# A minibinder for the Marseillevirus LCMAC202 deoxynucleotide monophosphate kinase

A helical tryptophan, with several binder side chains gathered around it, marks the binding site on the deoxynucleotide monophosphate kinase of Marseillevirus LCMAC202. All structures and binding effects described here were computed, not measured.

The target sequence, possibly one domain of the protein: MTLLRIAFGCQARVGKDTACEYLKKKYGGEIYHFSDPLYQILYYAQDLCGFPRQKDVKFLQWVGTEWGRSQKESVWVDTTLNKVPSEGNCFIGDLRFGNELDKLRKAGFICIRIVRDDRPIDRNTTHASEVALADYQDWDAVLTNNSTIQELYDKLDDVVHRFSK

The starting 64-residue minibinder: MPPPPSPEEIDAFIYERVLEPSKNRRLRRYYERNREAVYRAVHERGEKSLYGAFLELILRYARQ

In silico complex, binder last:
Amino acid sequence: MTLLRIAFGCQARVGKDTACEYLKKKYGGEIYHFSDPLYQILYYAQDLCGFPRQKDVKFLQWVGTEWGRSQKESVWVDTTLNKVPSEGNCFIGDLRFGNELDKLRKAGFICIRIVRDDRPIDRNTTHASEVALADYQDWDAVLTNNSTIQELYDKLDDVVHRFSK
Amino acid sequence: MPPPPSPEEIDAFIYERVLEPSKNRRLRRYYERNREAVYRAVHERGEKSLYGAFLELILRYARQ
């Protein structure tokens, strides 16, 4: 049995979580995000303040990049890979940096970019974590998500077939 | 190059974004008694983001 280790990048709202959920449902395994520990930090702070738990994009970007990666570039990929079991499929939905991609490949992951044509990157107004891989060319596959959800699923199954052999 | 946020900027952010909406009144009392330590830690660290001031407050409060 071929063990599936697949990570998706890089832009927000291009279908990365949909892809992970489909693969988990069809092939089994678990989904991880490099952002999971960032949410734990955010929720701890929100709970302490008596706030409802809510997404805070600017806090997550700051704690992830300016606070965490400034101290150790690999901190979030290392934390996540330490949790990934040696058995069972693993899908990662938020690959964003070149060093993460390098570490994932060494851990047996294939790294896939999902692109939607209506999601252009504005480098002047977008946080660095959203544009770090914008020009990166060495993906194991690039999938467009411009049509139906079934078309995306079919492309994902093709990837599984290609990398399972 | 940008300087760390001033005490006035830290206060404005903490009061507006944290203390006013917070249901934790002990956190407000803690900040009012300990704000100088938060300012000092932010400046000594060279922190440029108000989120850094917030994290500093939270970590100090959690340790009390």
């Amino acid at each position: 049995m071929t063990l599936l280790r697949i990570a998706f990048g890089c832009q927000a709202r291009v279908g990365k979580d949909t892809a992970c959920e489909y693969l988990k449902k069809k092939y089994g395994g678990e989904i991880y995000h490099f952002s999971d520990p960032l949410y734990q930090i955010l929720y701890y702070a929100q709970d302490l303040c008596g706030f409802p738990r809510q997404k805070d994009v600017k806090f997550l970007q700051w704690v992830g990049t300016e606070w965490g990666r400034s101290q150790k570039e690999s901190v979030w990929v290392d934390t996540t890979l330490n949790k990934v079991p040696s058995e069972g499929n693993c899908f990662i939905g938020d690959l964003r940096f070149g060093n993460e991609l390098d570490k994932l490949r060494k851990a047996g992951f294939i790294c896939i970019r999902i692109v939607r044509d209506d999601r252009p990157i504005d480098r002047n107004t977008t946080h660095a974590s959203e544009v770090a891989l914008a020009d990166y060319q060495d993906w194991d596959a690039v999938l467009t998500n411009n049509s139906t959800i079934q078309e995306l699923y079919d492309k994902l199954d093709d990837v599984v077939h290609r990398f399972s052999k | 190059m940008p300087p760390p946020p001033s005490p006035e900027e830290i206060d404005a952010f903490i009061y507006e974004r944290v203390l006013e909406p917070s249901k934790n009144r002990r956190l407000r009392r803690y900040y009012e008694r300990n704000r100088e330590a938060v300012y000092r830690a932010v400046h000594e660290r060279g922190e440029k983001s108000l989120y850094g001031a917030f994290l500093e407050l939270i970590l100090r409060y959690a340790r009390q």

The tryptophan, target W62, lay in a largely hydrophobic patch. Binder helix 3 ran across this patch, and the loop before it also touched W62. The loop after binder helix 1 rested on target F51 and hydrogen-bonded to the backbone of target L48 and C49. Each trial mutated the working design, meaning the best binder up to that point.

## Helix 3 and the loop before it

In trial 1, S49N with L55F was predicted to strengthen the complex. Binder N49, in the loop, touched target W62 as the serine had. On helix 3, L55 had contacted target W62 and W67, and F55 also reached I41 and V63, although binder F54 lost contact with target A45. The larger ring plausibly filled this hydrophobic hollow better, but it was not tested alone. Both mutations entered the working design.

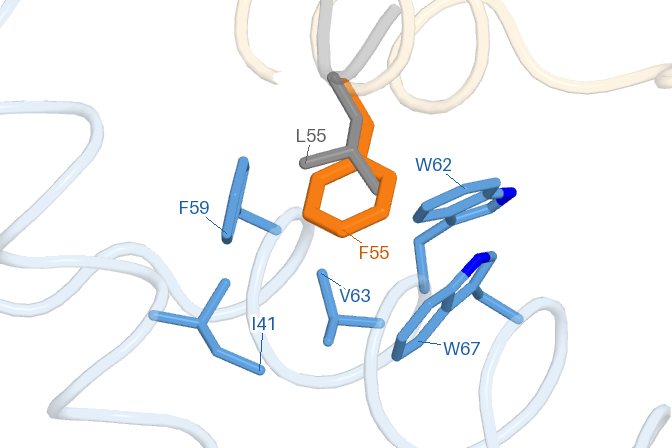
L55F beside target I41, F59, W62, V63 and W67, with the old side chain gray, the new one orange and target residues blue. The close-ups each come from a single predicted structure, whose polar contacts are dashed; the description keeps to bonds found in a majority of the models.

In trial 2, introducing G52R, F55H and Y61F into helix 3 sharply decreased predicted affinity. Binder G52 had grazed target W62, F55 had filled the hollow, and Y61 had rested on target L48. The variant could not be placed reliably, leaving its contacts unknown. A polar histidine among hydrophobic residues, or a bulky arginine replacing glycine, may have been responsible.

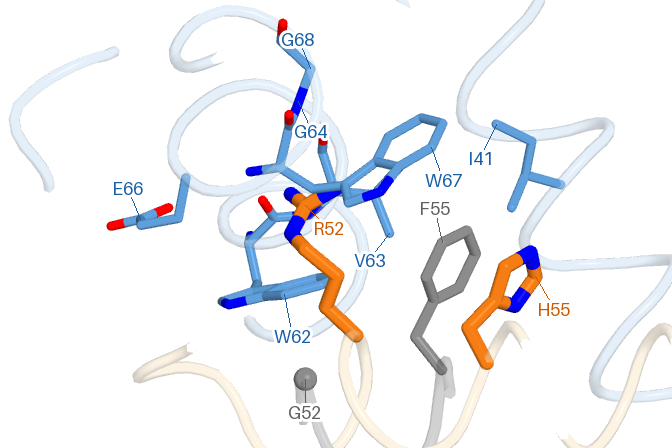
F55H and G52R laid onto the earlier design's pose, near target I41, W62, V63, E66 and W67.

Trial 3 combined R17W, R45K and E47D, which proved strongly detrimental to modelled binding. Binder position 17, in helix 1, still only brushed target F51, and position 45, in helix 2, made no lasting contact. In the loop, E47 had hydrogen-bonded to target W62, whereas the shorter aspartate only lay against it. Elsewhere, binder Y51 gained a hydrogen bond to target D56 and binder F54 regained target A45, so the contacts did not explain so large a drop.

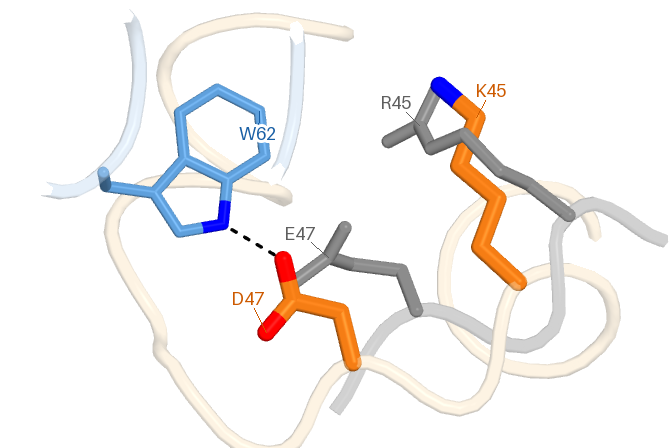
E47D and R45K, with target W62.

Once I58L was introduced in trial 4, the predicted interaction weakened. On helix 3, I58 had fitted against target Y44, A45 and L48, but leucine kept only A45. Binder L27 also lost target L48, and binder E47 came close to the like-charged target E66. The two side chains are equal in size, so isoleucine's branching near the backbone probably suited this surface better.

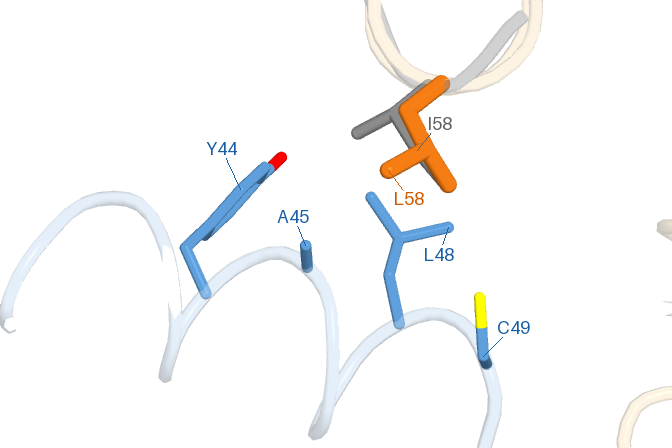
I58L beside target Y44, A45, L48 and C49.

Trial 5, R17Y with E47R, came out behind the working design in the predictions. Binder Y17 skimmed target F51 as the arginine had, and R47 stayed against target W62 without the glutamate's hydrogen bond. Further away, binder S22 and K23 lost their hydrogen bonds to the backbone of target C49, and N24 lost its packing on that residue. This loosening may have mattered, but could not be traced to either mutation.

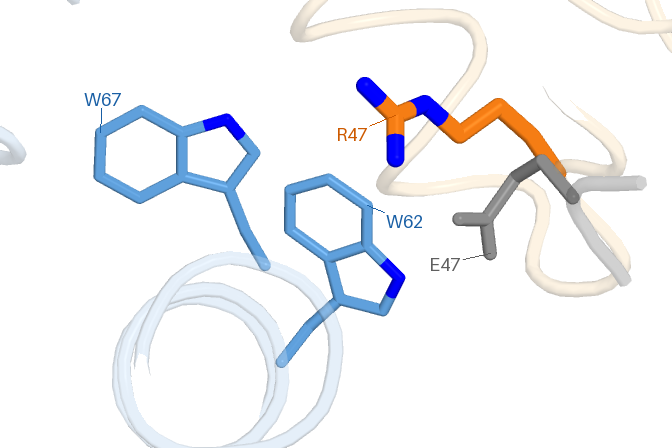
E47R beside target W62 and W67.

Carrying E47Y alone, the binder in trial 6 was predicted to bind better than the working design. The tyrosine lay against target W62 without the glutamate's hydrogen bond, so that bond was dispensable. An uncharged ring probably suited the tryptophan's flat surface, and it also removed a negative charge from the neighbourhood of target E66. E47Y was carried forward.

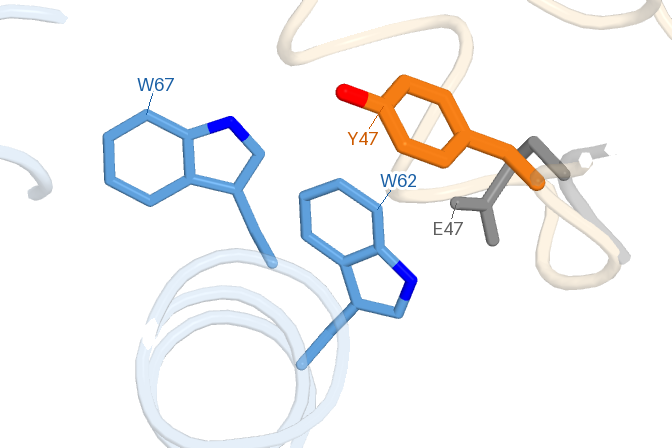
E47Y beside target W62 and W67.

## The face opposite target F59 and W62

In trial 7, P21K, N49D and F54I together were expected to weaken the complex. The binder's loop positions kept their partners, K21 on target F51 and D49 on target W62, though binder S22 slipped off target C49. On helix 3, F54 had spanned target A45, C49 and F59, while isoleucine only grazed F59. Losing the ring's reach was the likeliest cause, with the loop mutations possibly contributing.

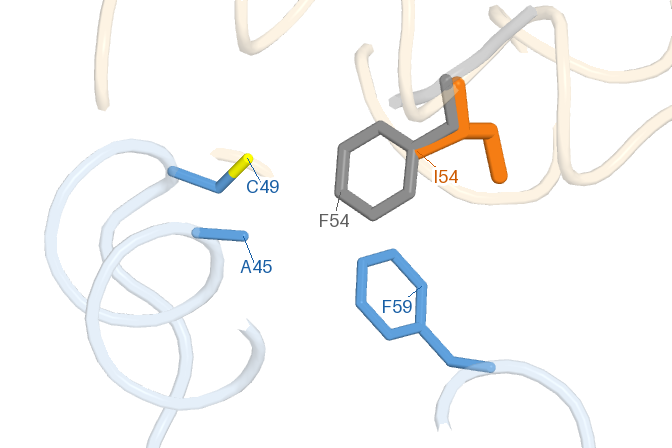
F54I beside target A45, C49 and F59.

Introducing R17Y and Y51N in trial 8 greatly lowered computed affinity. Binder position 17 remained at the fringe of target F51. Early in helix 3, Y51 had packed against target K58, F59 and W62, and asparagine no longer reached K58. A small polar amide probably replaced the broad ring poorly, although R17Y was never tested by itself and could have shared the blame.

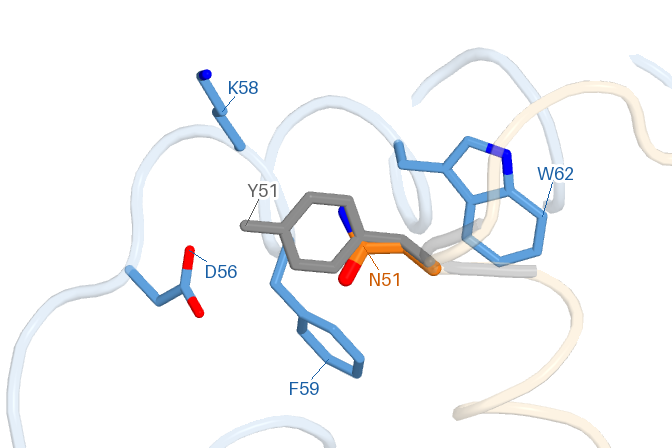
Y51N beside target D56, K58, F59 and W62.

For predicted binding, F54E with F55Y in trial 9 was highly detrimental. Binder F54 had covered target A45, C49 and F59, and F55 had sat against target W62, V63 and W67. No dependable binding arrangement emerged for the variant. Burying a carboxylate or a hydroxyl without a partner costs energy, and either could have disrupted this nonpolar face.

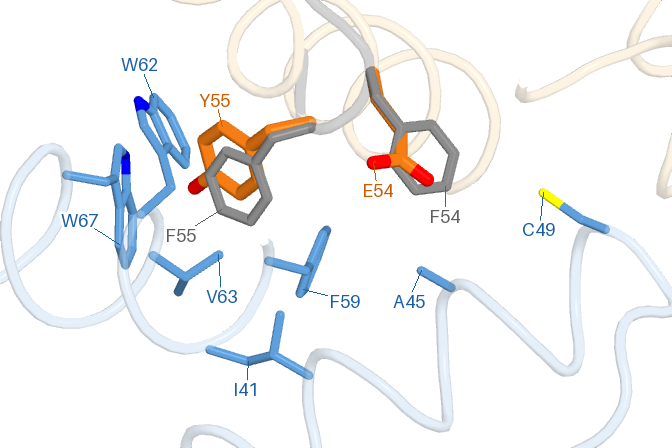
F55Y and F54E laid onto the earlier design's pose, near target I41, A45, C49, F59, W62, V63 and W67.

With N49K, Y51I and G52L in trial 10, the modelled interaction weakened severely. All of the original binder residues had bordered target W62, G52 only lightly, and Y51 had also covered target K58 and F59. The variant's position on the target was too uncertain for its contacts to be read. Removing the ring while enlarging its neighbours may have spoiled the fit around the tryptophan.

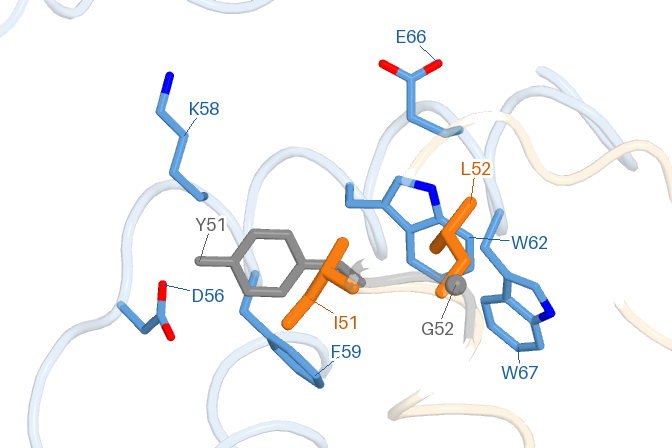
Y51I and G52L laid onto the earlier design's pose, near target K58, F59, W62 and W67.

Trial 11, with P21Y, K23A and F55M, was predicted to fall far behind the working design. Binder Y21 stayed on target F51, and A23 kept the bond to target C49, which needs only backbone atoms. M55 retained target W62 and W67, lost V63, and touched I41 and F59. Binder Y47 gained a hydrogen bond to target W67, while binder S22 left target F51. These exchanges did not account for the size of the loss, though giving up a rigid proline and a rigid ring may have played a part.

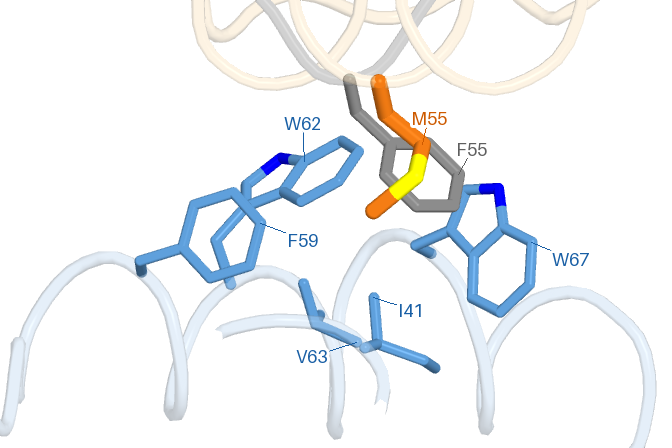
F55M beside target I41, F59, W62, V63 and W67.

Carrying Y47W and Y51S, the binder in trial 12 was expected to bind worse than the working design. Binder W47 extended from target W62 to W67, but S51 kept only W62, giving up the tyrosine's contacts with target K58 and F59. The lost coverage probably outweighed any benefit from the larger ring at 47, in keeping with the other replacements of Y51.

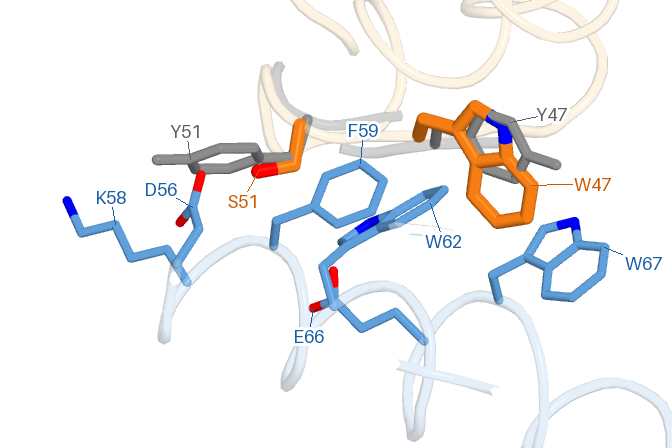
Y51S and Y47W beside target K58, F59, W62 and W67.

## The interface rim and the target L48 side

In trial 13, H43K was predicted to leave the complex essentially unchanged. Neither histidine nor lysine at this helix 2 position made steady contact with the target, which presumably explained the indifference. The working design kept H43.

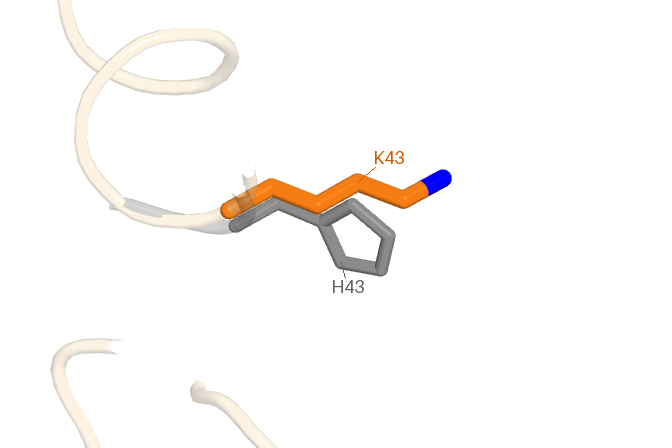
H43K, with no target residue close enough to be drawn.

Introducing N24M and I58F in trial 14 cut predicted affinity heavily. Binder N24 had hydrogen-bonded to the backbone of target L48 and touched C49, while binder I58 had nestled against target Y44, A45 and L48. The variant had no trustworthy placement. Methionine cannot reproduce the amide's hydrogen bond, and phenylalanine may have been too bulky at a spot where even leucine fitted less well.

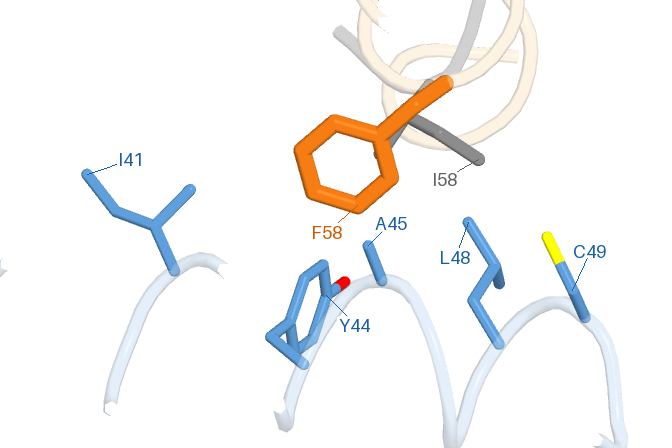
I58F beside target I41, Y44, A45, L48 and C49.

In trial 15, the loop mutations E20K, K48R and N49S were together beneficial for computed binding. Binder positions 20 and 48 had no steady target contact before or after, and the restored S49 touched target W62 as asparagine had. The contacts offered no explanation, though a shift in charge or loop shape was possible. All three were carried forward.

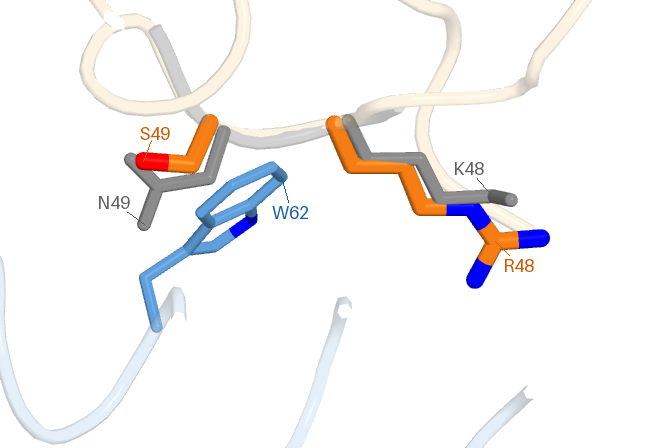
N49S and K48R, with target W62.

Once R17E and H43K were introduced in trial 16, the predicted interaction stayed about the same. Binder position 17 only brushed target F51 with either charge, and position 43 again made no steady contact. Both seemed too peripheral for these mutations to matter, and neither was kept.

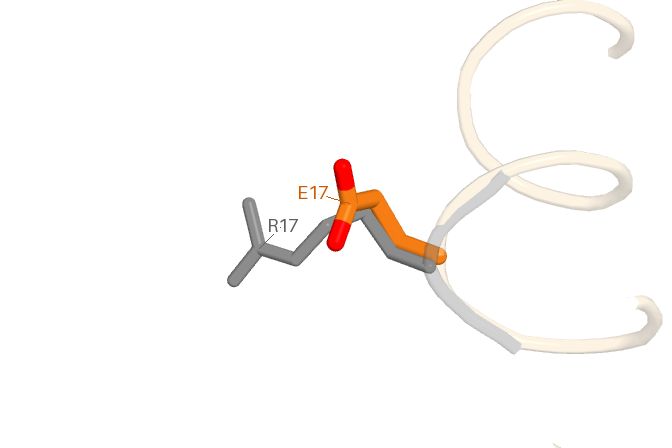
R17E, with no target residue close enough to be drawn.

## The whole interface

The best design came from trial 15 and differed from the start by E20K, E47Y, K48R and L55F. It was predicted to bind far better than the starting binder, with a confidently modelled interface.

Final sequence: MPPPPSPEEIDAFIYERVLKPSKNRRLRRYYERNREAVYRAVHERGYRSLYGAFFELILRYARQ

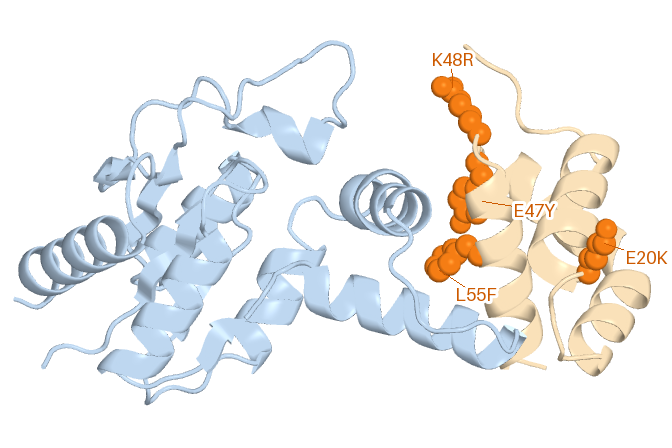
The final complex, with the target pale blue, the binder pale orange and side chains that differ from the start as orange spheres.

## What the target wants

The predictions favored aromatic side chains around target W62. These were binder Y47 against target W62 and W67, binder Y51 across target K58, F59 and W62, and binder F55 among target I41, W62, V63 and W67. Binder F54 extended this cover to target A45, C49 and F59, and binder 58 did best as isoleucine, against target Y44, A45 and L48. Of these choices, only Y47 and I58 were supported by single mutations.

The favored design also kept binder P21 on target F51, and the hydrogen bonds from binder S22, K23 and N24 to the backbone of target L48 and C49. It had small residues at binder 49 and 52, while position 43 accepted either histidine or lysine.

The predictions argued against charged residues at binder 47, smaller side chains at 51 or 54, polar groups at 54 or 55, and leucine or added bulk at 58. Most of these warnings came from combined mutations, so they apply less certainly to any one position.